# A nanobody against a DUF503 domain-containing protein

The target was a DUF503 domain-containing protein, and the binder was a nanobody, numbered here sequentially rather than by an antibody scheme.

Target: MSDALRKLLRESAQAPAINPHIGVLTLHFQLYACDDLKAKRKVFAPLKTIWGKEPDLAVAETDHQDILDCATWTVVALGSSSQQISQRLDQVEKAINERIDAAILDVDRQLL

Starting nanobody: EVQLVESGGGLVQAGGSLRLSCVASGITLSTYQVAWYRQPPGNERDWVATIKGDKTFYADSVKGRFTVSRDNAKNTLYLQMNSLEPEDTATYYCWDLEHRIWGQGTLVTVSS

Here is the predicted structure of the unmutated complex.
Amino acid sequence: MSDALRKLLRESAQAPAINPHIGVLTLHFQLYACDDLKAKRKVFAPLKTIWGKEPDLAVAETDHQDILDCATWTVVALGSSSQQISQRLDQVEKAINERIDAAILDVDRQLL
Amino acid sequence: EVQLVESGGGLVQAGGSLRLSCVASGITLSTYQVAWYRQPPGNERDWVATIKGDKTFYADSVKGRFTVSRDNAKNTLYLQMNSLEPEDTATYYCWDLEHRIWGQGTLVTVSS
């Protein structure tokens, strides 16, 4: 058994509990005009196809799924520090607003 | 000092028009997103209109009557209000989402 493996086992046994940092970004949108829910889903599809595919992010519609003129979407970021997550969510929020063809009416953030 | 200052409010009869202004100082008004909100007496603050880049969004209650615009050379956001109704009576505020700053408000009173 290598010395490296012994060292790793000692450090694992003495390490503090893993405390990942989590950031939550909730975006409340107003849409321009939508004829039906299919058109609405097309407006927001990039949230899933771009940010929903990032390994550090989870993305979901969290309210107003059946209402044509508004939408609520939540992004969760996982990271190693509150500062890293805050910077990540800043970049994500700005990129979302530039890409999604809807107005952000309100933004809520929570760092866990 | 960073601030947003609304002006142009006053007393107007139903069916009349007003143009509100929101002048930014200490910052450049965001091209990201700026908006008008209003707070009717004794009620919560309601969204009115948003400008995001080249696009505008309106609450259903004002659509077709109000027009939001901006003049970048004057660092000013405008709200043209036509066909005013007594229900439009409120203190009107501008909001810069990027800088997370509110104006002080301008009172609009629509009499019948």
């Amino acid at each position: 058994m290598s010395d490296a493996l012994r060292k790793l086992l000692r450090e694992s046994a003495q390490a503090p509990a893993i405390n990942p940092h989590i950031g939550v970004l909730t975006l409340h949108f107003q849409l321009y005009a939508c004829d039906d829910l299919k058109a609405k889903r097309k407006v927001f599809a990039p949230l899933k196809t771009i940010w929903g595919k990032e390994p550090d992010l989870a993305v979901a519609e969290t309210d107003h799924q059946d209402i044509l003129d508004c939408a609520t979407w939540t992004v969760v970021a996982l990271g190693s520090s509150s500062q890293q997550i805050s910077q990540r969510l800043d970049q994500v929020e700005k990129a979302i607003n530039e890409r999604i063809d809807a107005a952000i009416l309100d933004v809520d953030r929570q760092l866990l | 000092e960073v601030q947003l200052v609304e002006s142009g409010g006053g007393l107007v009869q139903a069916g009349g028009s007003l143009r509100l202004s929101c002048v930014a100082s200490g910052i450049t008004l965001s091209t990201y997103q700026v908006a008008w909100y209003r707070q009717p007496p004794g009620n919560e603050r309601d969204w009115v209109a948003t400008i995001k880049g080249d696009k505008t969004f309106y609450a259903d209650s004002v659509k077709g009557r109000f027009t939001v615009s901006r003049d970048n050379a004057k660092n000013t956001l405008y709200l043209q209000m036509n066909s005013l109704e007594p229900e439009d009576t409120a203190t009107y505020y501008c909001w810069d989402l990027e800088h997370r700053i509110w104006g002080q408000g301008t009172l609009v009173t629509v009499s019948s």

The site ran from a target helix (Glu93, Lys94, Asn97, Glu98) through a loop (Ile100 to Ala102) into a strand (Ala103 to Val107), with Gln30, Leu31 and Tyr32 alongside. All structures and binding outcomes here were computed, and none was measured. Mutations always refer to the binder, and each variant was made from the running best and compared with it.

## The strand and its flanks

The first variant was Q33L+F57H. In CDR1, Gln33 had hydrogen-bonded to the backbone of target Ile104, while Phe57 in CDR2 had covered target Gln30, Leu31, Tyr32, Ala102 and Ala103. The pair was predicted to be strongly deleterious, and no reliable pose emerged. Leucine cannot make that side-chain hydrogen bond and histidine is more polar than phenylalanine, so either could have been responsible.

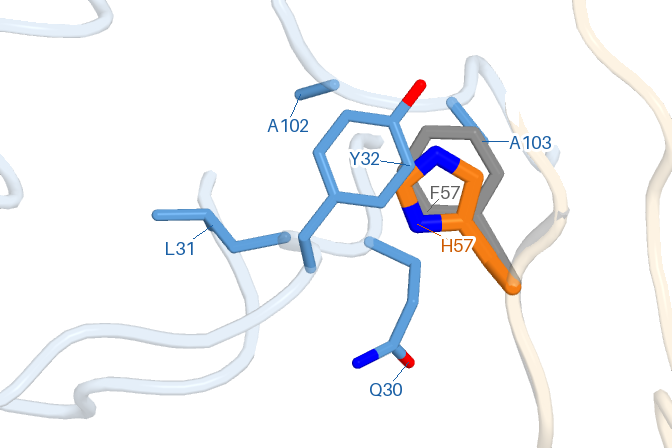
F57H laid onto the earlier pose near target Gln30 to Tyr32, Ala102 and Ala103, with the old side chain gray, the new one orange and target residues blue. The close-ups each come from a single predicted structure, whose polar contacts are dashed; only those that persist from model to model count as bonds in the text.

In T50V+T56Q+R100K, CDR2's Thr50 had rested on target Ala103 and Thr56 had grazed target Tyr32. CDR3's Arg100 had paired with target Glu93 while lying near target Arg109. This variant came out ahead in the prediction and became the running best. Val50 and Gln56 kept similar contacts, and Lys100 held the salt bridge without the nearby like charge. Less repulsion and a nonpolar partner for the alanine were both plausible gains.

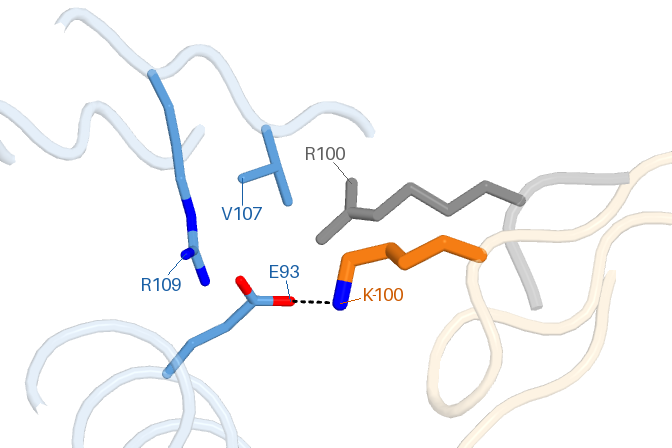
R100K with target Glu93, Val107 and Arg109.

Y32K+L97N replaced the binder's Tyr32, which lay against target Lys94 and Asn97, and its CDR3 Leu97, which lay against target Ile104. The result was inferior by the score. Lys32 formed a salt bridge with target Glu98, but the binder's Glu98 lost its bridge to target Lys94, and the new asparagine only brushed target Asn97. The new charge pair apparently did not repay these losses and the exposure of Ile104.

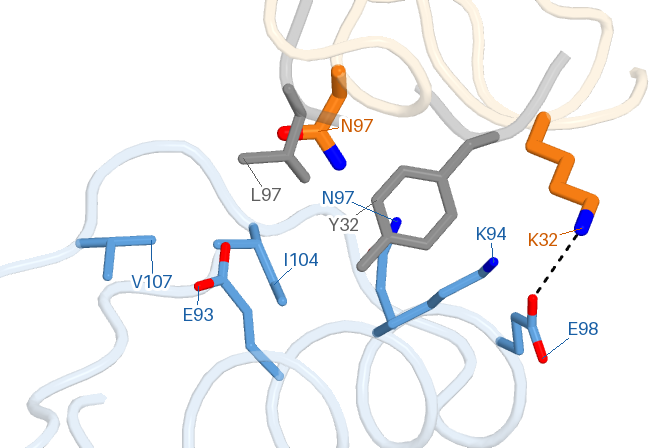
Y32K+L97N with target Glu93, Lys94, Asn97, Glu98, Ile104 and Val107.

Y32H+F57Y changed the same helix-facing tyrosine, along with the phenylalanine over target Leu31, Tyr32, Ala102 and Ala103. It was predicted to be beneficial and was carried forward. His32 had no persistent contact, Tyr57 reached target Gln30 in place of Ala102, and Lys100 now touched target Val107. Tyrosine may have suited this partly polar patch, though the contacts did not clearly explain the gain.

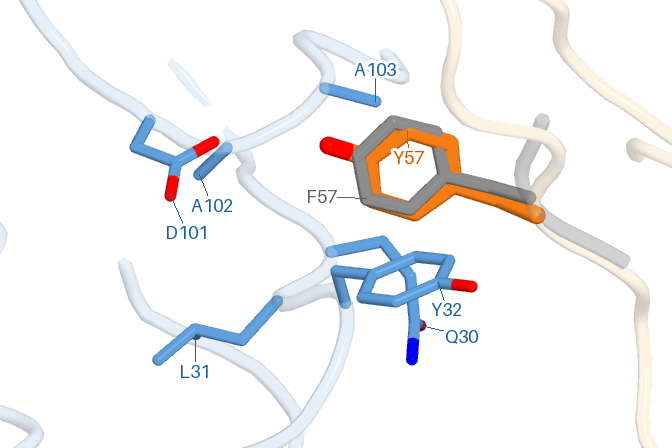
F57Y with target Gln30 to Tyr32 and Asp101 to Ala103.

Next came V50T+Y57F+L97Y. Val50 had contacted target Ala103, Tyr57 the Gln30 patch, and Leu97 target Asn97 and Ile104. The variant came out far behind in the prediction. Phe57 still covered the patch and Tyr97 added a hydrogen bond to target Glu93, but Thr50 made only glancing contact. The bridge to target Lys94 and the contact with target Val107 disappeared, suggesting that CDR3 had shifted.

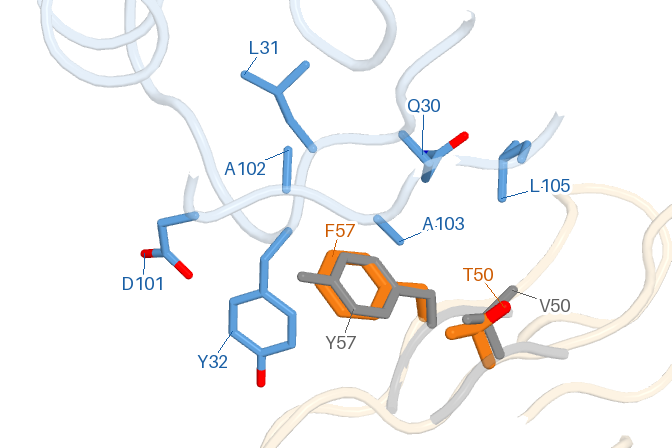
Y57F and V50T with target Gln30 to Tyr32, Asp101 to Ala103, and Leu105.

## The end of the helix and the Asp101 loop

K52A+E98K altered two charged residues. In CDR2, Lys52 had hydrogen-bonded to the backbone of target Asn97, Ile100 and Ala102, and the binder's Glu98 had paired with target Lys94. The mutations were predicted to destabilize the complex severely, leaving its arrangement uncertain. Alanine cannot donate to the backbone carbonyls at a helix end as lysine can, and the charge reversal may have added repulsion.

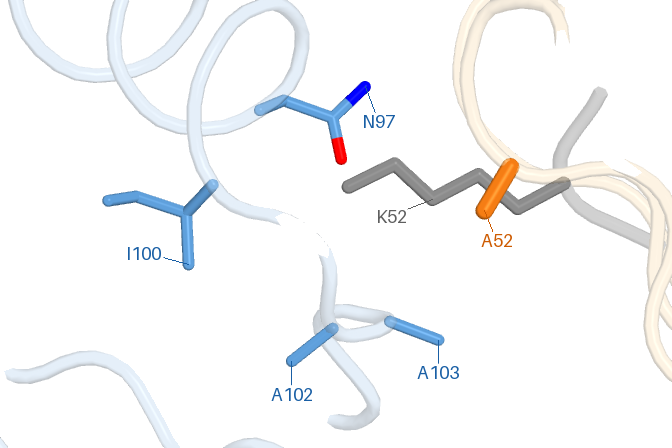
K52A with target Asn97, Ile100, Ala102 and Ala103.

Before K55L+L97P, CDR2's Lys55 had touched target Tyr32 and formed a salt bridge with target Asp101, while Leu97 met target Asn97 and Ile104. The variant was far inferior by the score. Leu55 scarcely reached Asp101, and Pro97 lay against target Leu105 and Asp106. Despite new hydrogen bonds elsewhere, framework Tyr37 lost its bond to the Leu105 backbone, so proline may have disturbed the fit along the strand.

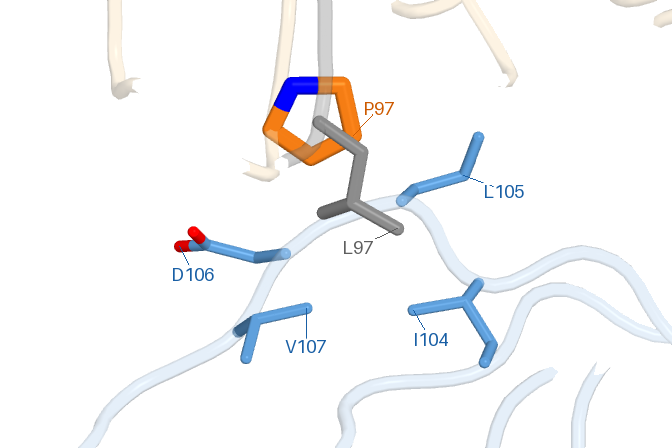
L97P with target Ile104 to Val107, the old binder laid onto the new pose.

Y57F+L97Y revisited the residues over the Gln30 patch and target Ile104, this time retaining Val50. It too was predicted to be very harmful. Phe57 kept the same partners and Tyr97 again bonded to target Glu93, but Val50 lost target Ala103 and Lys100 lost target Val107. V50T was therefore unnecessary for a large loss. The bulkier residue at 97 may have displaced its neighbors, although the missing hydroxyl at 57 could also have mattered.

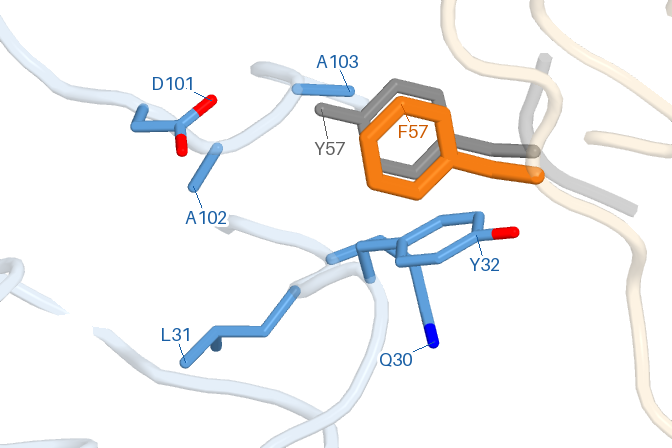
Y57F with target Gln30 to Tyr32 and Asp101 to Ala103.

K52Q+K55D+Y57W changed the lysine at the helix end, the lysine paired with target Asp101 and the ring over the Gln30 patch. It fell far behind in the prediction, with no dependable placement. Glutamine lacks lysine's charge, and an aspartate at 55 would be expected to repel Asp101.

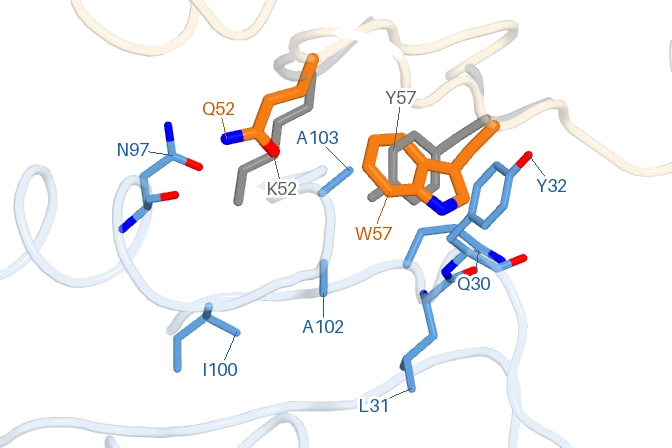
Y57W and K52Q laid onto the earlier pose near target Gln30 to Tyr32, Asn97, Ile100, Ala102 and Ala103.

K52T+K55T exchanged only the lysines, which had engaged the backbone around target Ile100 and the side chain of Asp101. This was predicted to be strongly deleterious, and the binding mode was unresolved. Short, neutral threonines probably could not reach either set of partners.

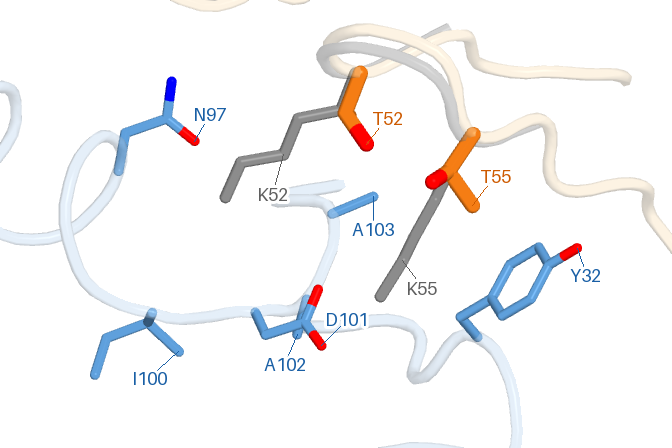
K52T+K55T laid onto the earlier pose near target Tyr32, Asn97 and Ile100 to Ala103.

Q33L+K52F+K55W put hydrophobic side chains in place of the same lysines and of Gln33, which had bonded to target Ile104. By the score it was greatly inferior. The nanobody adopted a different pose, with Leu33 against target Val24 and the aromatic rings on a surface including target Ala58, Val76 and Leu78. Those polar residues had probably helped specify the original site.

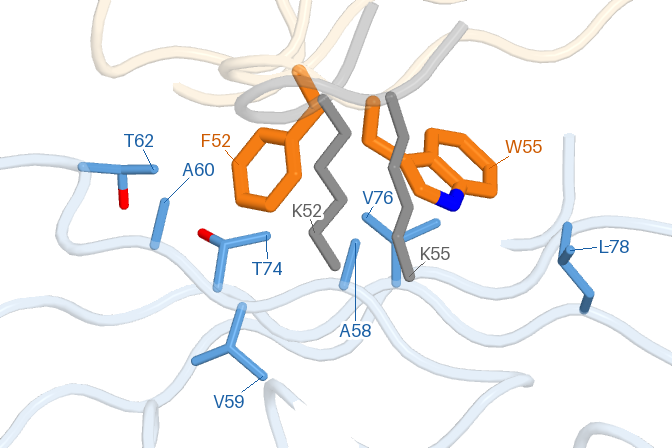
K52F and K55W with target Ala58 to Ala60, Thr62, Thr74, Val76 and Leu78, the old binder laid onto the new pose.

## The center and rim of the interface

V50T+Q56T+K100R restored the starting residues where Val50 met target Ala103, Gln56 skimmed target Tyr32 and Lys100 met target Glu93 and Val107. The reversion was predicted to destabilize the complex substantially. The threonines kept similar contacts, while Arg100 retained the salt bridge but again approached target Arg109. This supported the earlier trio as a group, with charge repulsion a possible explanation.

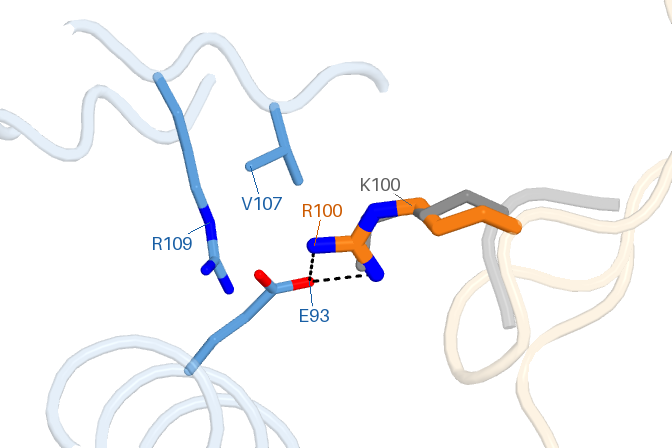
K100R with target Glu93, Val107 and Arg109.

K52F+E98Q removed the binder's charges facing the helix-end backbone and target Lys94. It came out far behind, and the prediction offered no trustworthy pose. A large loss had thus occurred with position 98 either neutralized or reversed, pointing toward the shared removal of Lys52 without isolating it.

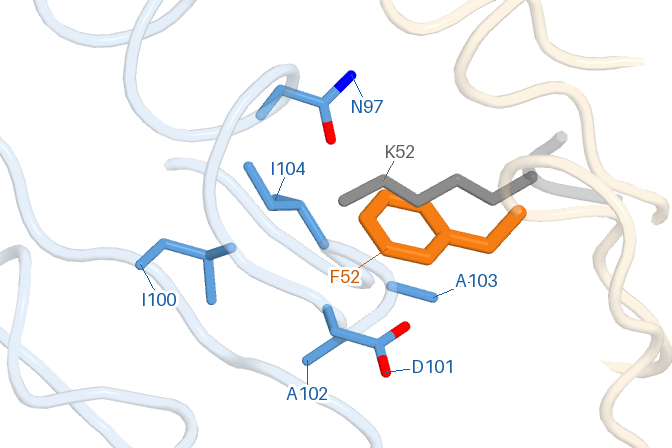
K52F laid onto the earlier pose near target Asn97 and Ile100 to Ile104.

In Y57S+L97I, the tyrosine had spanned target Gln30 to Tyr32 and Ala103, and the leucine had touched target Asn97 and Ile104. The pair was predicted to be very harmful. Ser57 hydrogen-bonded to target Gln30 and the Leu31 backbone, while Ile97 contacted target Ile104 and Val107. The new bonds probably could not replace the ring's broad coverage, though isoleucine's branching may also have contributed.

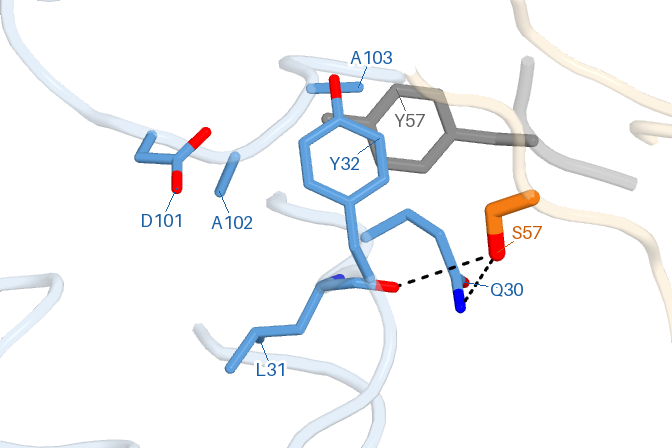
Y57S with target Gln30 to Tyr32 and Asp101 to Ala103.

T31I+G53R changed a CDR1 and a CDR2 residue, neither in steady contact with the target. The variant was superior by the score and became the running best. Ile31 remained out of contact, Arg53 just reached target Glu98, and His32 now leaned on that glutamate. Added positive charge may have suited this acidic spot. However, the binder's own Glu98 also came close to it and Lys100 lost target Val107, so the contacts explained the gain only in part.

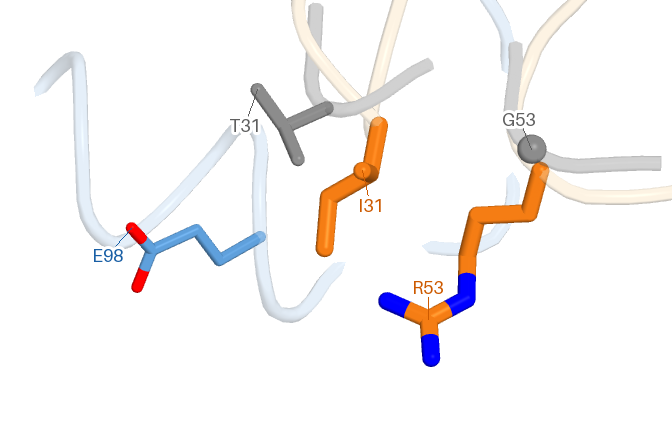
G53R and T31I with target Glu98.

## The surfaces around Ile104 and Tyr32

Q33F+L97E replaced Gln33, which touched target Ala103 and bonded to the Ile104 backbone, and Leu97, which covered the Ile104 side chain. A large destabilization was predicted, without a credible pose. The pair would have removed a hydrogen bond while placing a charge against a hydrophobic surface.

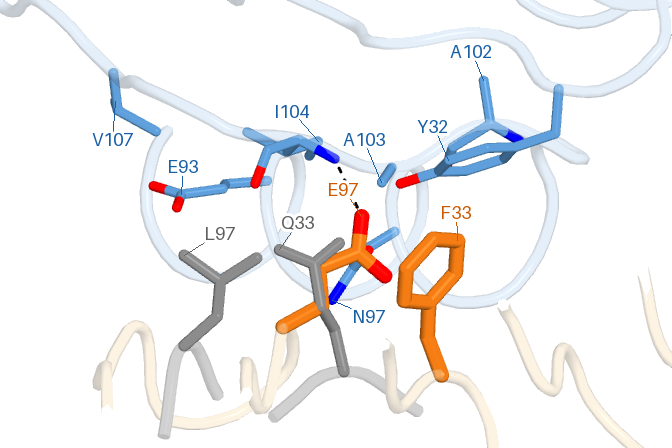
Q33F+L97E with target Tyr32, Glu93, Asn97, Ala102 to Ile104, and Val107.

K55Y+Y57W+L97R altered the binder's partners for target Asp101, the Gln30 patch and Ile104. It came out far behind in the prediction. Trp57 added a hydrogen bond to the target Gln30 backbone and Arg97 paired with target Glu93, but Tyr55 touched Asp101 without a salt bridge. Lys100 also came near target Arg109, so poorer charge matching may have outweighed the additions.

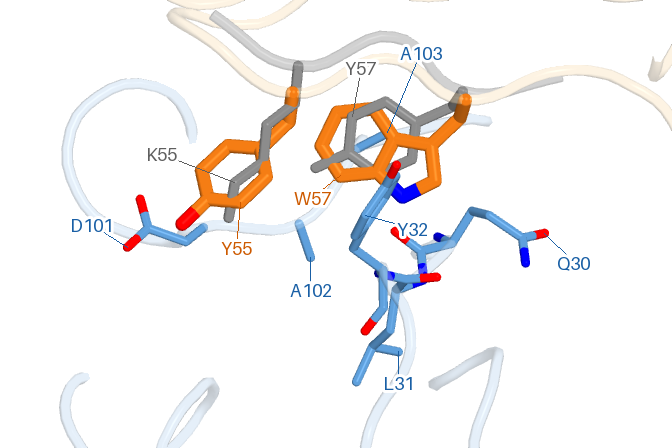
Y57W and K55Y with target Gln30 to Tyr32 and Asp101 to Ala103.

K55N+L97A shortened the lysine that met target Tyr32 and Asp101 and the leucine on target Ile104. The prediction was strongly deleterious. Asn55 kept only the Tyr32 contact, and Ala97 had no lasting partner. Giving up a salt bridge and hydrophobic cover together was the likely cause.

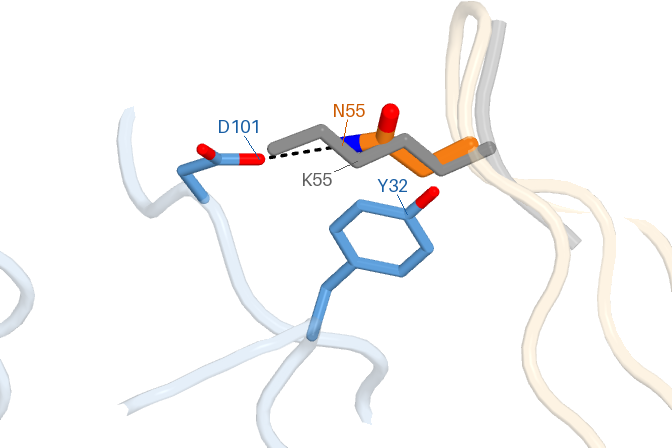
K55N with target Tyr32 and Asp101.

H32N+Q33K+Y57W changed the residues facing target Glu98, the Ile104 backbone and the Gln30 patch. It was far inferior by the score and could not be placed with confidence. Since Trp57 had been accommodated in an earlier model, loss of Gln33 was a plausible, unproven cause.

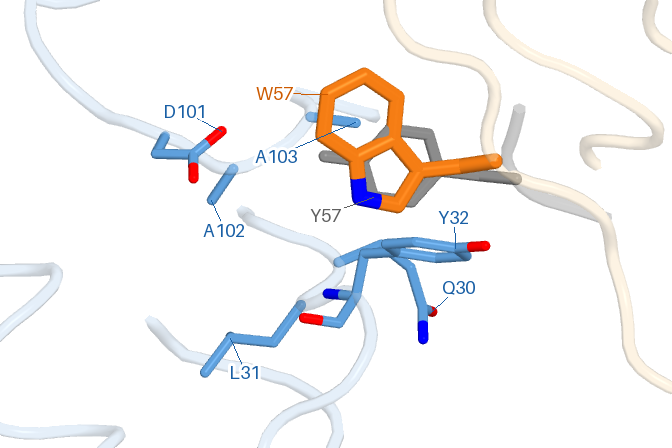
Y57W laid onto the earlier pose near target Gln30 to Tyr32 and Asp101 to Ala103.

## The whole interface

The best design carried T31I+Y32H+T50V+G53R+T56Q+F57Y+R100K. It was far superior to the start by the score, and its interface was predicted with confidence.

Final nanobody: EVQLVESGGGLVQAGGSLRLSCVASGITLSIHQVAWYRQPPGNERDWVAVIKRDKQYYADSVKGRFTVSRDNAKNTLYLQMNSLEPEDTATYYCWDLEHKIWGQGTLVTVSS

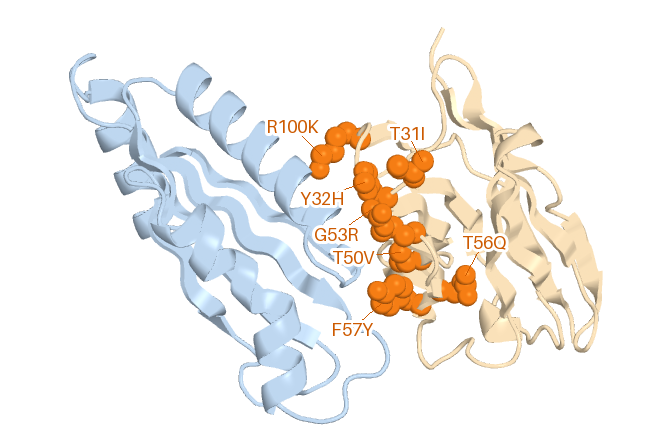
The final complex, with the target pale blue, the binder pale orange and side chains that differ from the start as orange spheres.

Because mutations always came in groups, the preferences of single positions remained inferences. The predictions favored hydrogen bonds to the target's backbone, from Lys52 at the helix end, Gln33 at target Ile104 and Tyr37 at target Leu105. Every variant lacking Lys52 or Gln33 lost a reliable pose or changed pose. Tyr37 was never varied, nor was framework Trp47, which lay against target Gln30 and Leu105.

Around that core, the predictions favored valine at 50 against target Ala103, leucine at 97 on target Ile104, and tyrosine at 57 over target Gln30 to Tyr32. They also favored lysines at 55 and 100 for target Asp101 and Glu93. Improvements involved conservative substitutions or rim positions such as 31, 32 and 53.

The changes the predictions argued against were replacing Lys52, Lys55 or Gln33, reshaping or polarizing Leu97, bringing positive charge near target Arg109, and trading broad nonpolar contact for new hydrogen bonds or salt bridges.